Biochemist: The target is a helix-turn-helix domain-containing protein from Bacillales: MSKNYSFNSKEDFIKLVQTEILTSSEVLEELQISRQSLNSLVKRGKLVPIKELPRDRMFLREDVEARKEAAKELHAKYRPYDE

The starting binder is a 126-residue nanobody: EVQLVESGGGVVQPGGSLRLSCAASGFTFSRFAMYWYRQAAGIERELIASIFSNGVTLYVDSVKGRFTISRDNSENTMYLQMNSLRAEDTGLYYCARRTGRGIPLLGDNLDEYNYWGQGTLVTVSS

Computed backbone of the complex, before any changes:
Amino acid sequence: MSKNYSFNSKEDFIKLVQTEILTSSEVLEELQISRQSLNSLVKRGKLVPIKELPRDRMFLREDVEARKEAAKELHAKYRPYDE
Amino acid sequence: EVQLVESGGGVVQPGGSLRLSCAASGFTFSRFAMYWYRQAAGIERELIASIFSNGVTLYVDSVKGRFTISRDNSENTMYLQMNSLRAEDTGLYYCARRTGRGIPLLGDNLDEYNYWGQGTLVTVSS
């Protein structure tokens, strides 16, 4: 049991990990960007990994979804008629 | 823009129940985890419950078994069912969505990590 939080079961914990933690490859697919673009977002602090691995990173889905919403906003601002 | 509006607060006696609502707009609600925080007088806001897009819920120990967080994605609304209320549950209750800056650490300014509503007041008094 954590200090402040608890899951109902190990199954719920596993389910959360499977859906809410994304690898770099999953992020590329979700955002429809290149690895170079992902590296740029991370370097600029626009998307922050929760864990660094030797050949990968892990991200929270909620951070990726927020980035996706931010990208929609920038597109609409600069190219409003492409919507 | 992200907008969150809490409602359902009020005055109840100990042992009573309230149901809070959080109406959300300006984002794809079903894709985001949602959170309830509360703030007692003179204390920082504390996270009390979380619900993720896949339906998994987390609670702090002090409310587990008494409070139930839920969501209705078709109505863009999150709920907090509060049963067996105690005096220490008195406070201002906020719903929140993360801004996407990672996980807030101890001592961080929560305003940088969350969009908030205006809050809804819950008073538990005899």

Where do they meet?

Structural biologist: The nanobody's CDR2 and nearby framework lie along target residues N4 to F7 and a helix bearing D12, K15, L16, T19 and E20. CDR1 and CDR3 face an acidic stretch of the target, from E62 to E69. All structures and binding outcomes here are computed predictions, not measurements. Numbering is sequential along each chain, with no antibody scheme.

Biochemist: Taking that binder as the parent sequence, does a Y59W candidate bind better or worse?

Structural biologist: Y59 in CDR2 makes a backbone-to-backbone hydrogen bond with target S6. The swap is predicted to bind worse. The candidate has no reliable pose, and a backbone bond doesn't explain a side-chain preference.

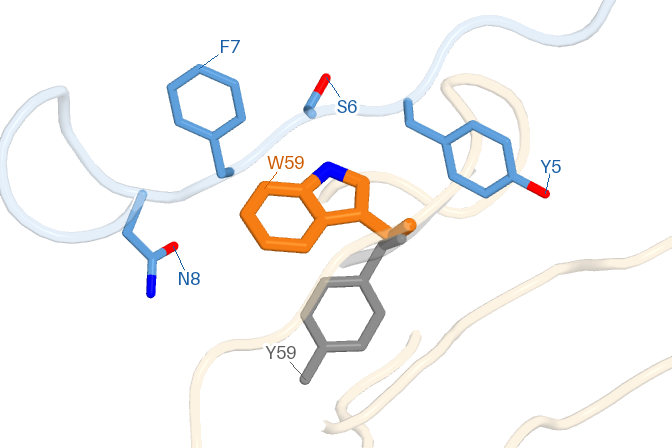
Y59W beside target Y5, S6, F7 and N8, with the old side chain gray, the new one orange and target residues blue. Throughout, dashed lines are the polar contacts of just the one model drawn; the text follows the consensus of the predictions, so the two can differ.

Biochemist: Is T57S with Y59R an upgrade or a downgrade?

Structural biologist: T57, also in CDR2, only grazes target S6 and N8, while Y59 has that backbone bond. The pair is a predicted downgrade, with uncertain placement. Tyrosine may suit position 59, though either swap could be responsible.

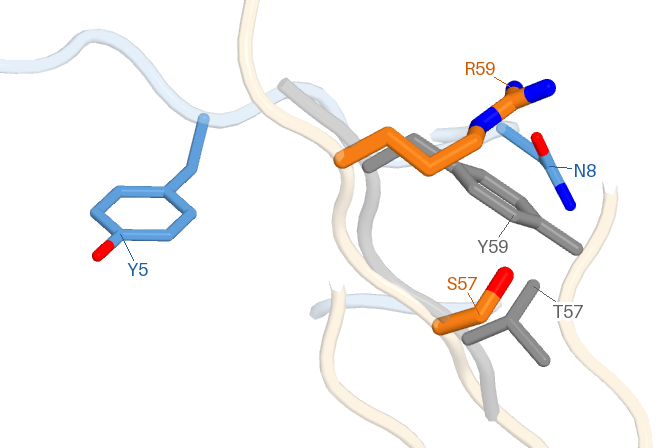
T57S and Y59R near target Y5 and N8.

Biochemist: Does R31N with V56A weaken binding?

Structural biologist: R31 in CDR1 forms salt bridges with target E30 and E65, though it lies near the target's positive R61 and K68. V56 in CDR2 nestles against target F7, D12, K15 and L16. Yes, predicted binding falls sharply, and no dependable pose emerges. Losing the salt bridges, shrinking a packed side chain, or both could account for it.

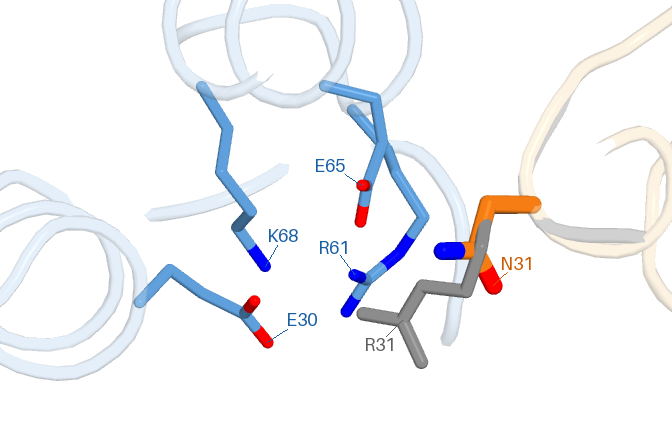
R31N laid onto the parent's pose, with target E30, R61, E65 and K68.

Biochemist: How would you rate R98S?

Structural biologist: R98 in CDR3 rests against target E62. The swap is beneficial by prediction, and this candidate becomes the parent sequence. Serine still touches E62. Binder L47 gains a backbone hydrogen bond to target Y5, and binder I103 reaches target I50, while some packing against target K15 and S6 is lost. Arginine shows no salt bridge here despite its acidic neighbor, so shedding its bulk may let the binder settle more comfortably.

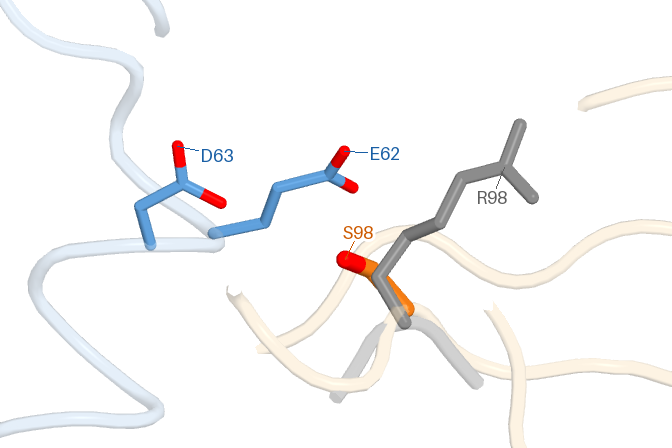
R98S beside target E62 and D63.

Biochemist: Would V56E bind better or worse than this parent sequence?

Structural biologist: V56 now sits against target D12, K15 and L16. Far worse; modelled binding drops steeply. The candidate can't be placed with confidence, but glutamate would probably put a charge against nonpolar L16 and close to acidic D12.

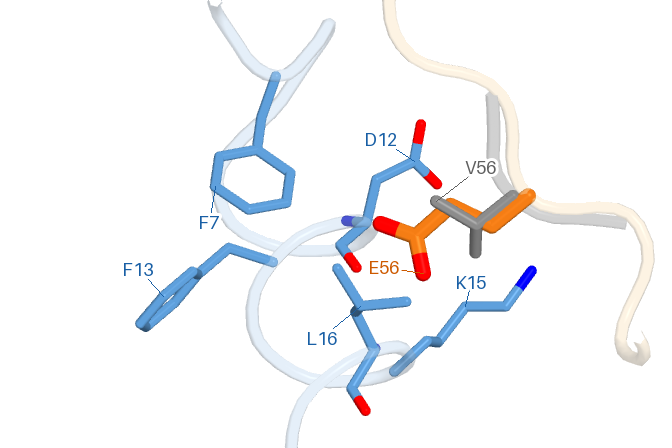
V56E laid onto the parent's pose, among target F7, D12, K15 and L16.

Biochemist: Is T99E a step up or down?

Structural biologist: T99 in CDR3 just brushes target A66. The prediction is a step down. Glutamate keeps that faint touch, but binder E46, L47 and I103 lose contacts with target K3, Y5 and I50, respectively. Extra negative charge near the acidic helix may shift the binder.

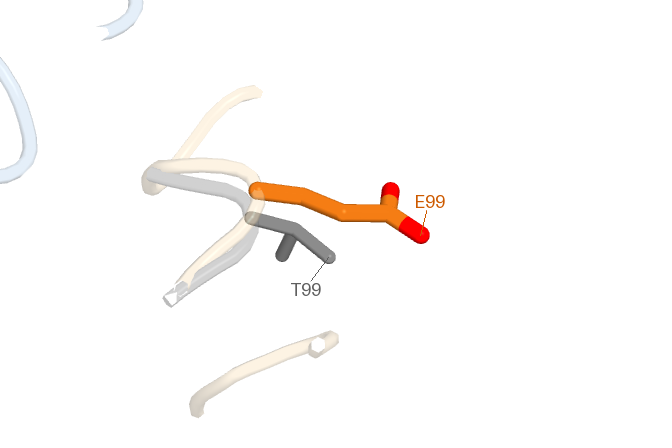
T99E, with no target residue close enough to draw.

Biochemist: Does I103L weaken binding?

Structural biologist: I103 in CDR3 leans on target I50. No, predicted binding looks about the same. Leucine touches target I50 and L60, while binder E46 loses its contact with target K3. Either nonpolar side chain seems to suit this patch, and the parent sequence keeps isoleucine.

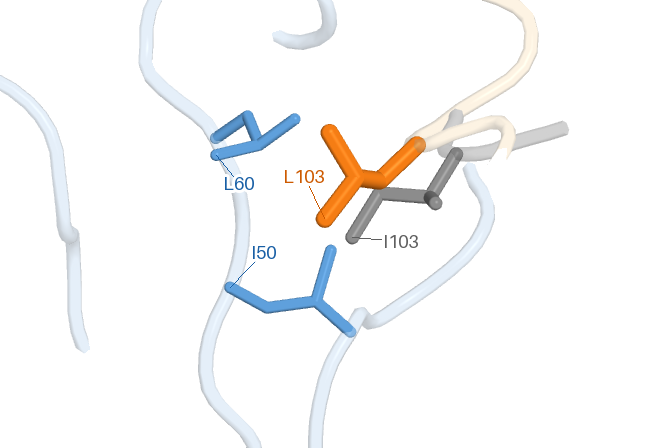
I103L beside target I50 and L60.

Biochemist: What is your rating of Y35R with S98Y?

Structural biologist: Y35 in CDR1 hydrogen-bonds to target E62, which binder S98 also touches. Very harmful, the prediction suggests, and the new contacts are unclear. Arginine may not reproduce tyrosine's bonding geometry, and a ring at 98 restores bulk, but their effects can't be separated.

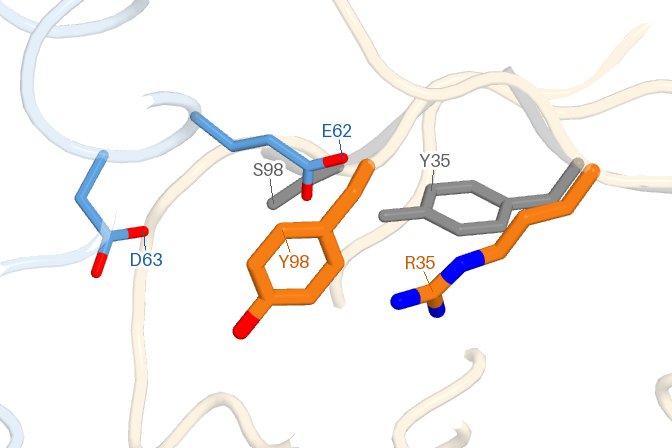
Y35R and S98Y near target E62 and D63.

Biochemist: Does a candidate with A33G and R97S bind better or worse?

Structural biologist: A33 in CDR1 scarcely reaches target E62, and R97 in CDR3 skims target A66. Binding is expected to be much worse, with no trustworthy pose. Such slight contacts don't explain that; perhaps one or both residues support the binder's own loops.

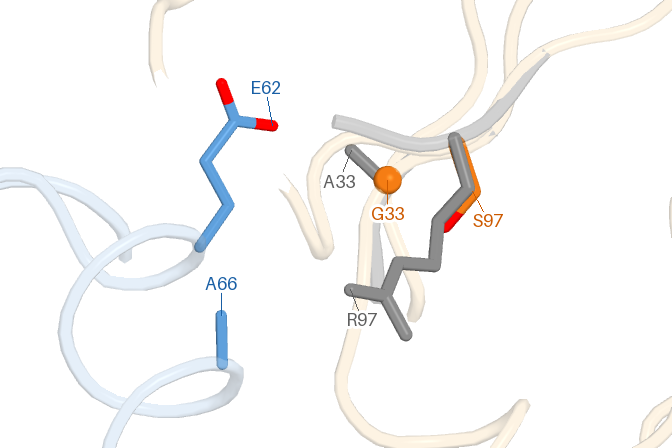
A33G and R97S laid onto the parent's pose, with target E62 and A66.

Biochemist: Upgrade or downgrade for F52R with Y59S?

Structural biologist: F52 in CDR2 lies against target L16 and E20, and Y59 pairs with the backbone of target S6. A large computed downgrade, leaving the arrangement uncertain. Arginine could in principle pair with E20, but the ring's cover over L16 may matter more. Replacing Y59 may also contribute.

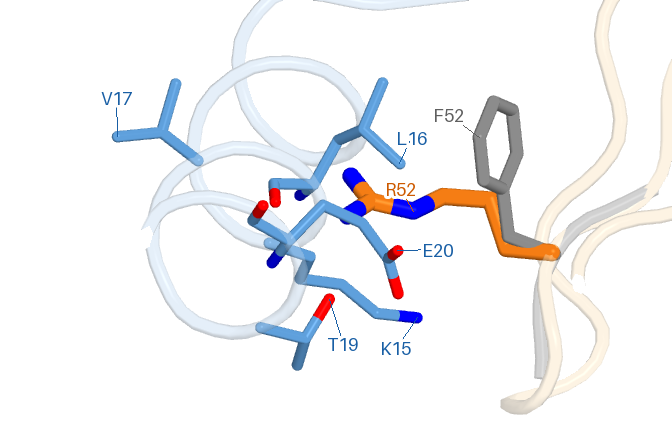
F52R laid onto the parent's pose, near target K15, L16, T19 and E20.

Biochemist: Do F32T and G100L together weaken binding?

Structural biologist: F32 in CDR1 spreads across target E65, A66 and E69. G100 in CDR3 lightly touches target E62, D63 and A66. Yes, predicted binding is much weaker. Without a credible pose, I can only infer that threonine covers too little of the helix, that leucine crowds it, or both.

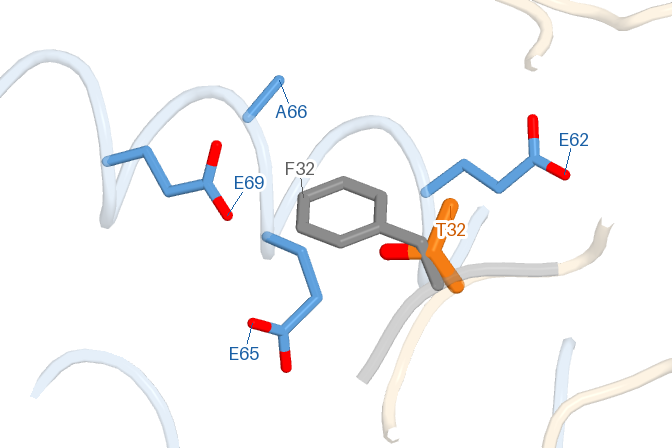
F32T beside target E62, E65, A66 and E69.

Biochemist: How does G100R rate on its own?

Structural biologist: It replaces the same glycine at the edge of target E62, D63 and A66. Very harmful, going by the prediction, which offers no firm placement. A positive charge looks attractive beside those acids, but the loop may need glycine's small size or backbone flexibility.

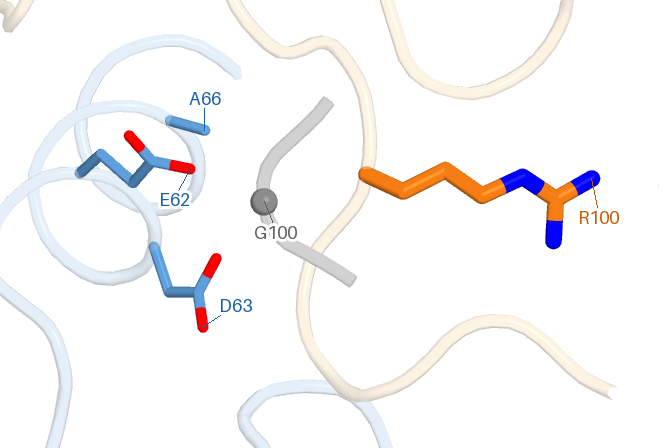
G100R near target E62, D63 and A66.

Biochemist: If I order N54V with V56I, should I expect better or worse binding?

Structural biologist: N54 in CDR2 touches and hydrogen-bonds to target T19, while V56 contacts target D12, K15 and L16. Better; predicted binding improves, and both swaps join the parent sequence. V54 meets T19 without the hydrogen bond, and I56 keeps the same partners. Elsewhere, binder S50 and L58 gain contacts with target Y5 as L47 and V60 lose some, and binder K64 hydrogen-bonds to target N8. More nonpolar surface against the helix probably helps, though neither swap can take individual credit.

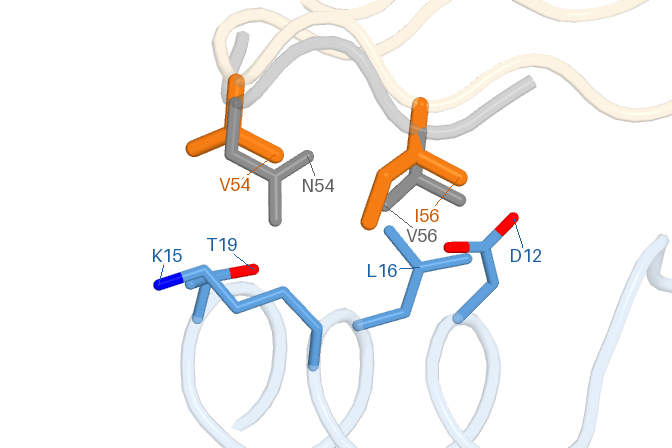
N54V and V56I against target D12, K15, L16 and T19.

Biochemist: Is F52Y an upgrade or a downgrade?

Structural biologist: F52 still covers target L16 and E20. Neither; it is a sideways move in the prediction, so F52 stays. Tyrosine keeps both contacts, and binder V60 touches target Y5 again. The shared ring likely does the work, with little added by the hydroxyl.

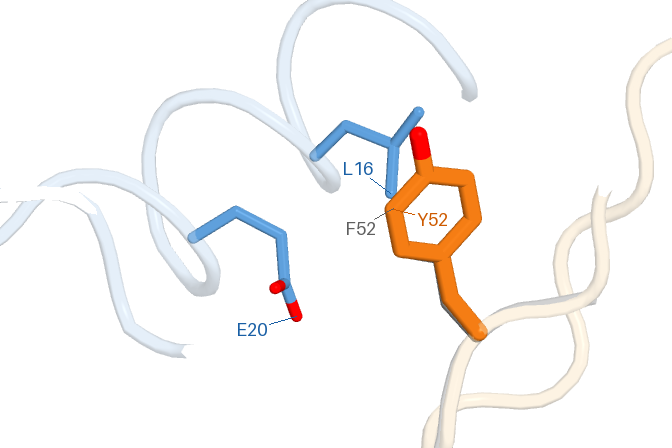
F52Y against target L16 and E20.

Biochemist: Does G100K weaken binding?

Structural biologist: G100 has only glancing contact with target E62, D63 and A66. Yes, modelled binding suffers greatly, and the pose is unresolved. Lysine fares like arginine and the leucine-containing pair, which suggests a problem of room or loop shape.

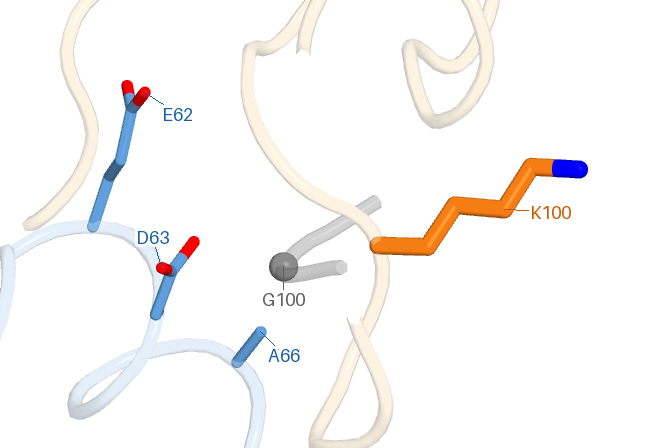
G100K laid onto the parent's pose, with target E62, D63 and A66.

Biochemist: How would you rate L58I?

Structural biologist: L58 in CDR2 presses against target Y5, F7 and L16. Beneficial, the prediction indicates, and the swap enters the parent sequence. Isoleucine keeps Y5 and F7 but leaves L16. Binder L47 regains its backbone hydrogen bond to Y5 as binder S50 loses its own bond there, and binder V60 meets target K3 and Y5. Branching nearer the backbone may fit better along this target strand.

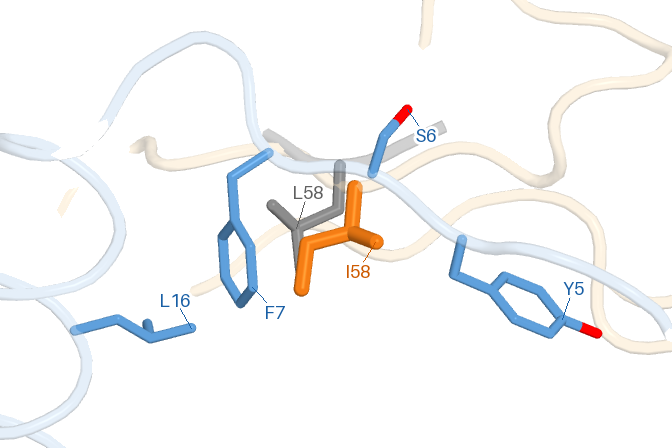
L58I beside target Y5, S6, F7 and L16.

Biochemist: Does F32E bind better or worse than that parent sequence?

Structural biologist: The F32 ring lies over target E65, A66 and E69. Far worse; computed binding drops heavily, with no convincing pose. Glutamate probably gives up the ring's packing while being repelled by E65 and E69.

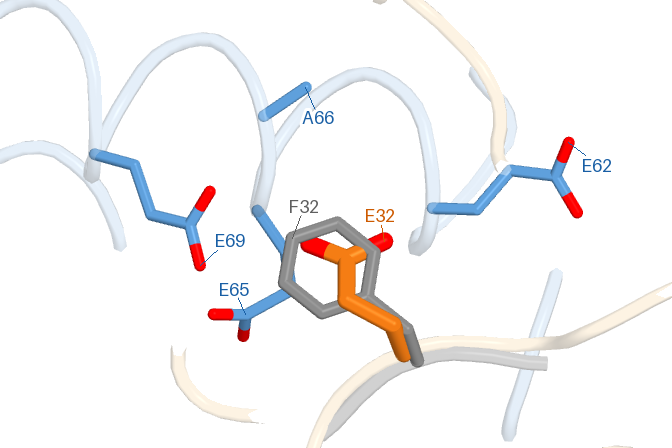
F32E near target E62, E65, A66 and E69.

Biochemist: Which candidate ranks highest overall?

Structural biologist: The one carrying N54V, V56I, L58I and R98S. It is predicted to bind far better than the starting binder, although confidence in its interface is moderate.

Its sequence is: EVQLVESGGGVVQPGGSLRLSCAASGFTFSRFAMYWYRQAAGIERELIASIFSVGITIYVDSVKGRFTISRDNSENTMYLQMNSLRAEDTGLYYCARSTGRGIPLLGDNLDEYNYWGQGTLVTVSS

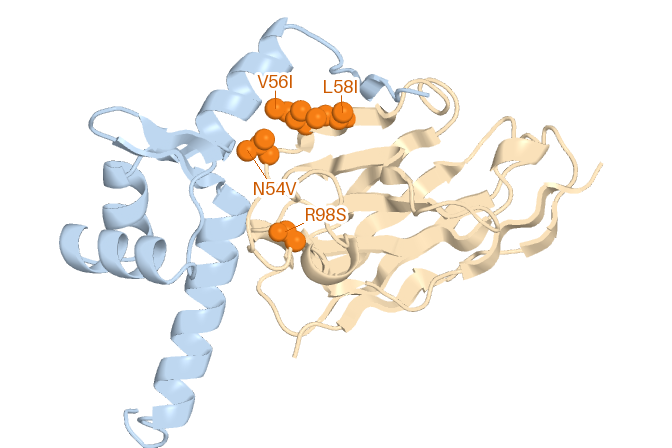
The whole final complex, with the target pale blue, the binder pale orange and side chains that differ from the start as orange spheres.

Biochemist: So what does this target want from a binder?

Structural biologist: The predictions favor a largely nonpolar CDR2. That means phenylalanine or tyrosine at 52 over target L16, valine at 54 together with isoleucine at 56 along the same helix, and isoleucine at 58 against target Y5 and F7. Binder Y59 and D61 pair with the target strand through their backbones, and tyrosine is the preferred residue among those tried at 59.

On the acidic helix, they favor keeping the binder's F32 ring, serine at 98 and glycine at 100, with isoleucine or leucine at 103 near target I50 and L60. Binder R31 and Y35 supply polar contacts to target E65 and E62 and look worth keeping, as do binder A33 and R97, though that evidence comes only from paired swaps.

They disfavor glutamate at binder positions 32, 56 and 99, and long positive side chains at 98 and 100. Even beside the target's acidic surface, fit appears to matter more than adding opposite charge.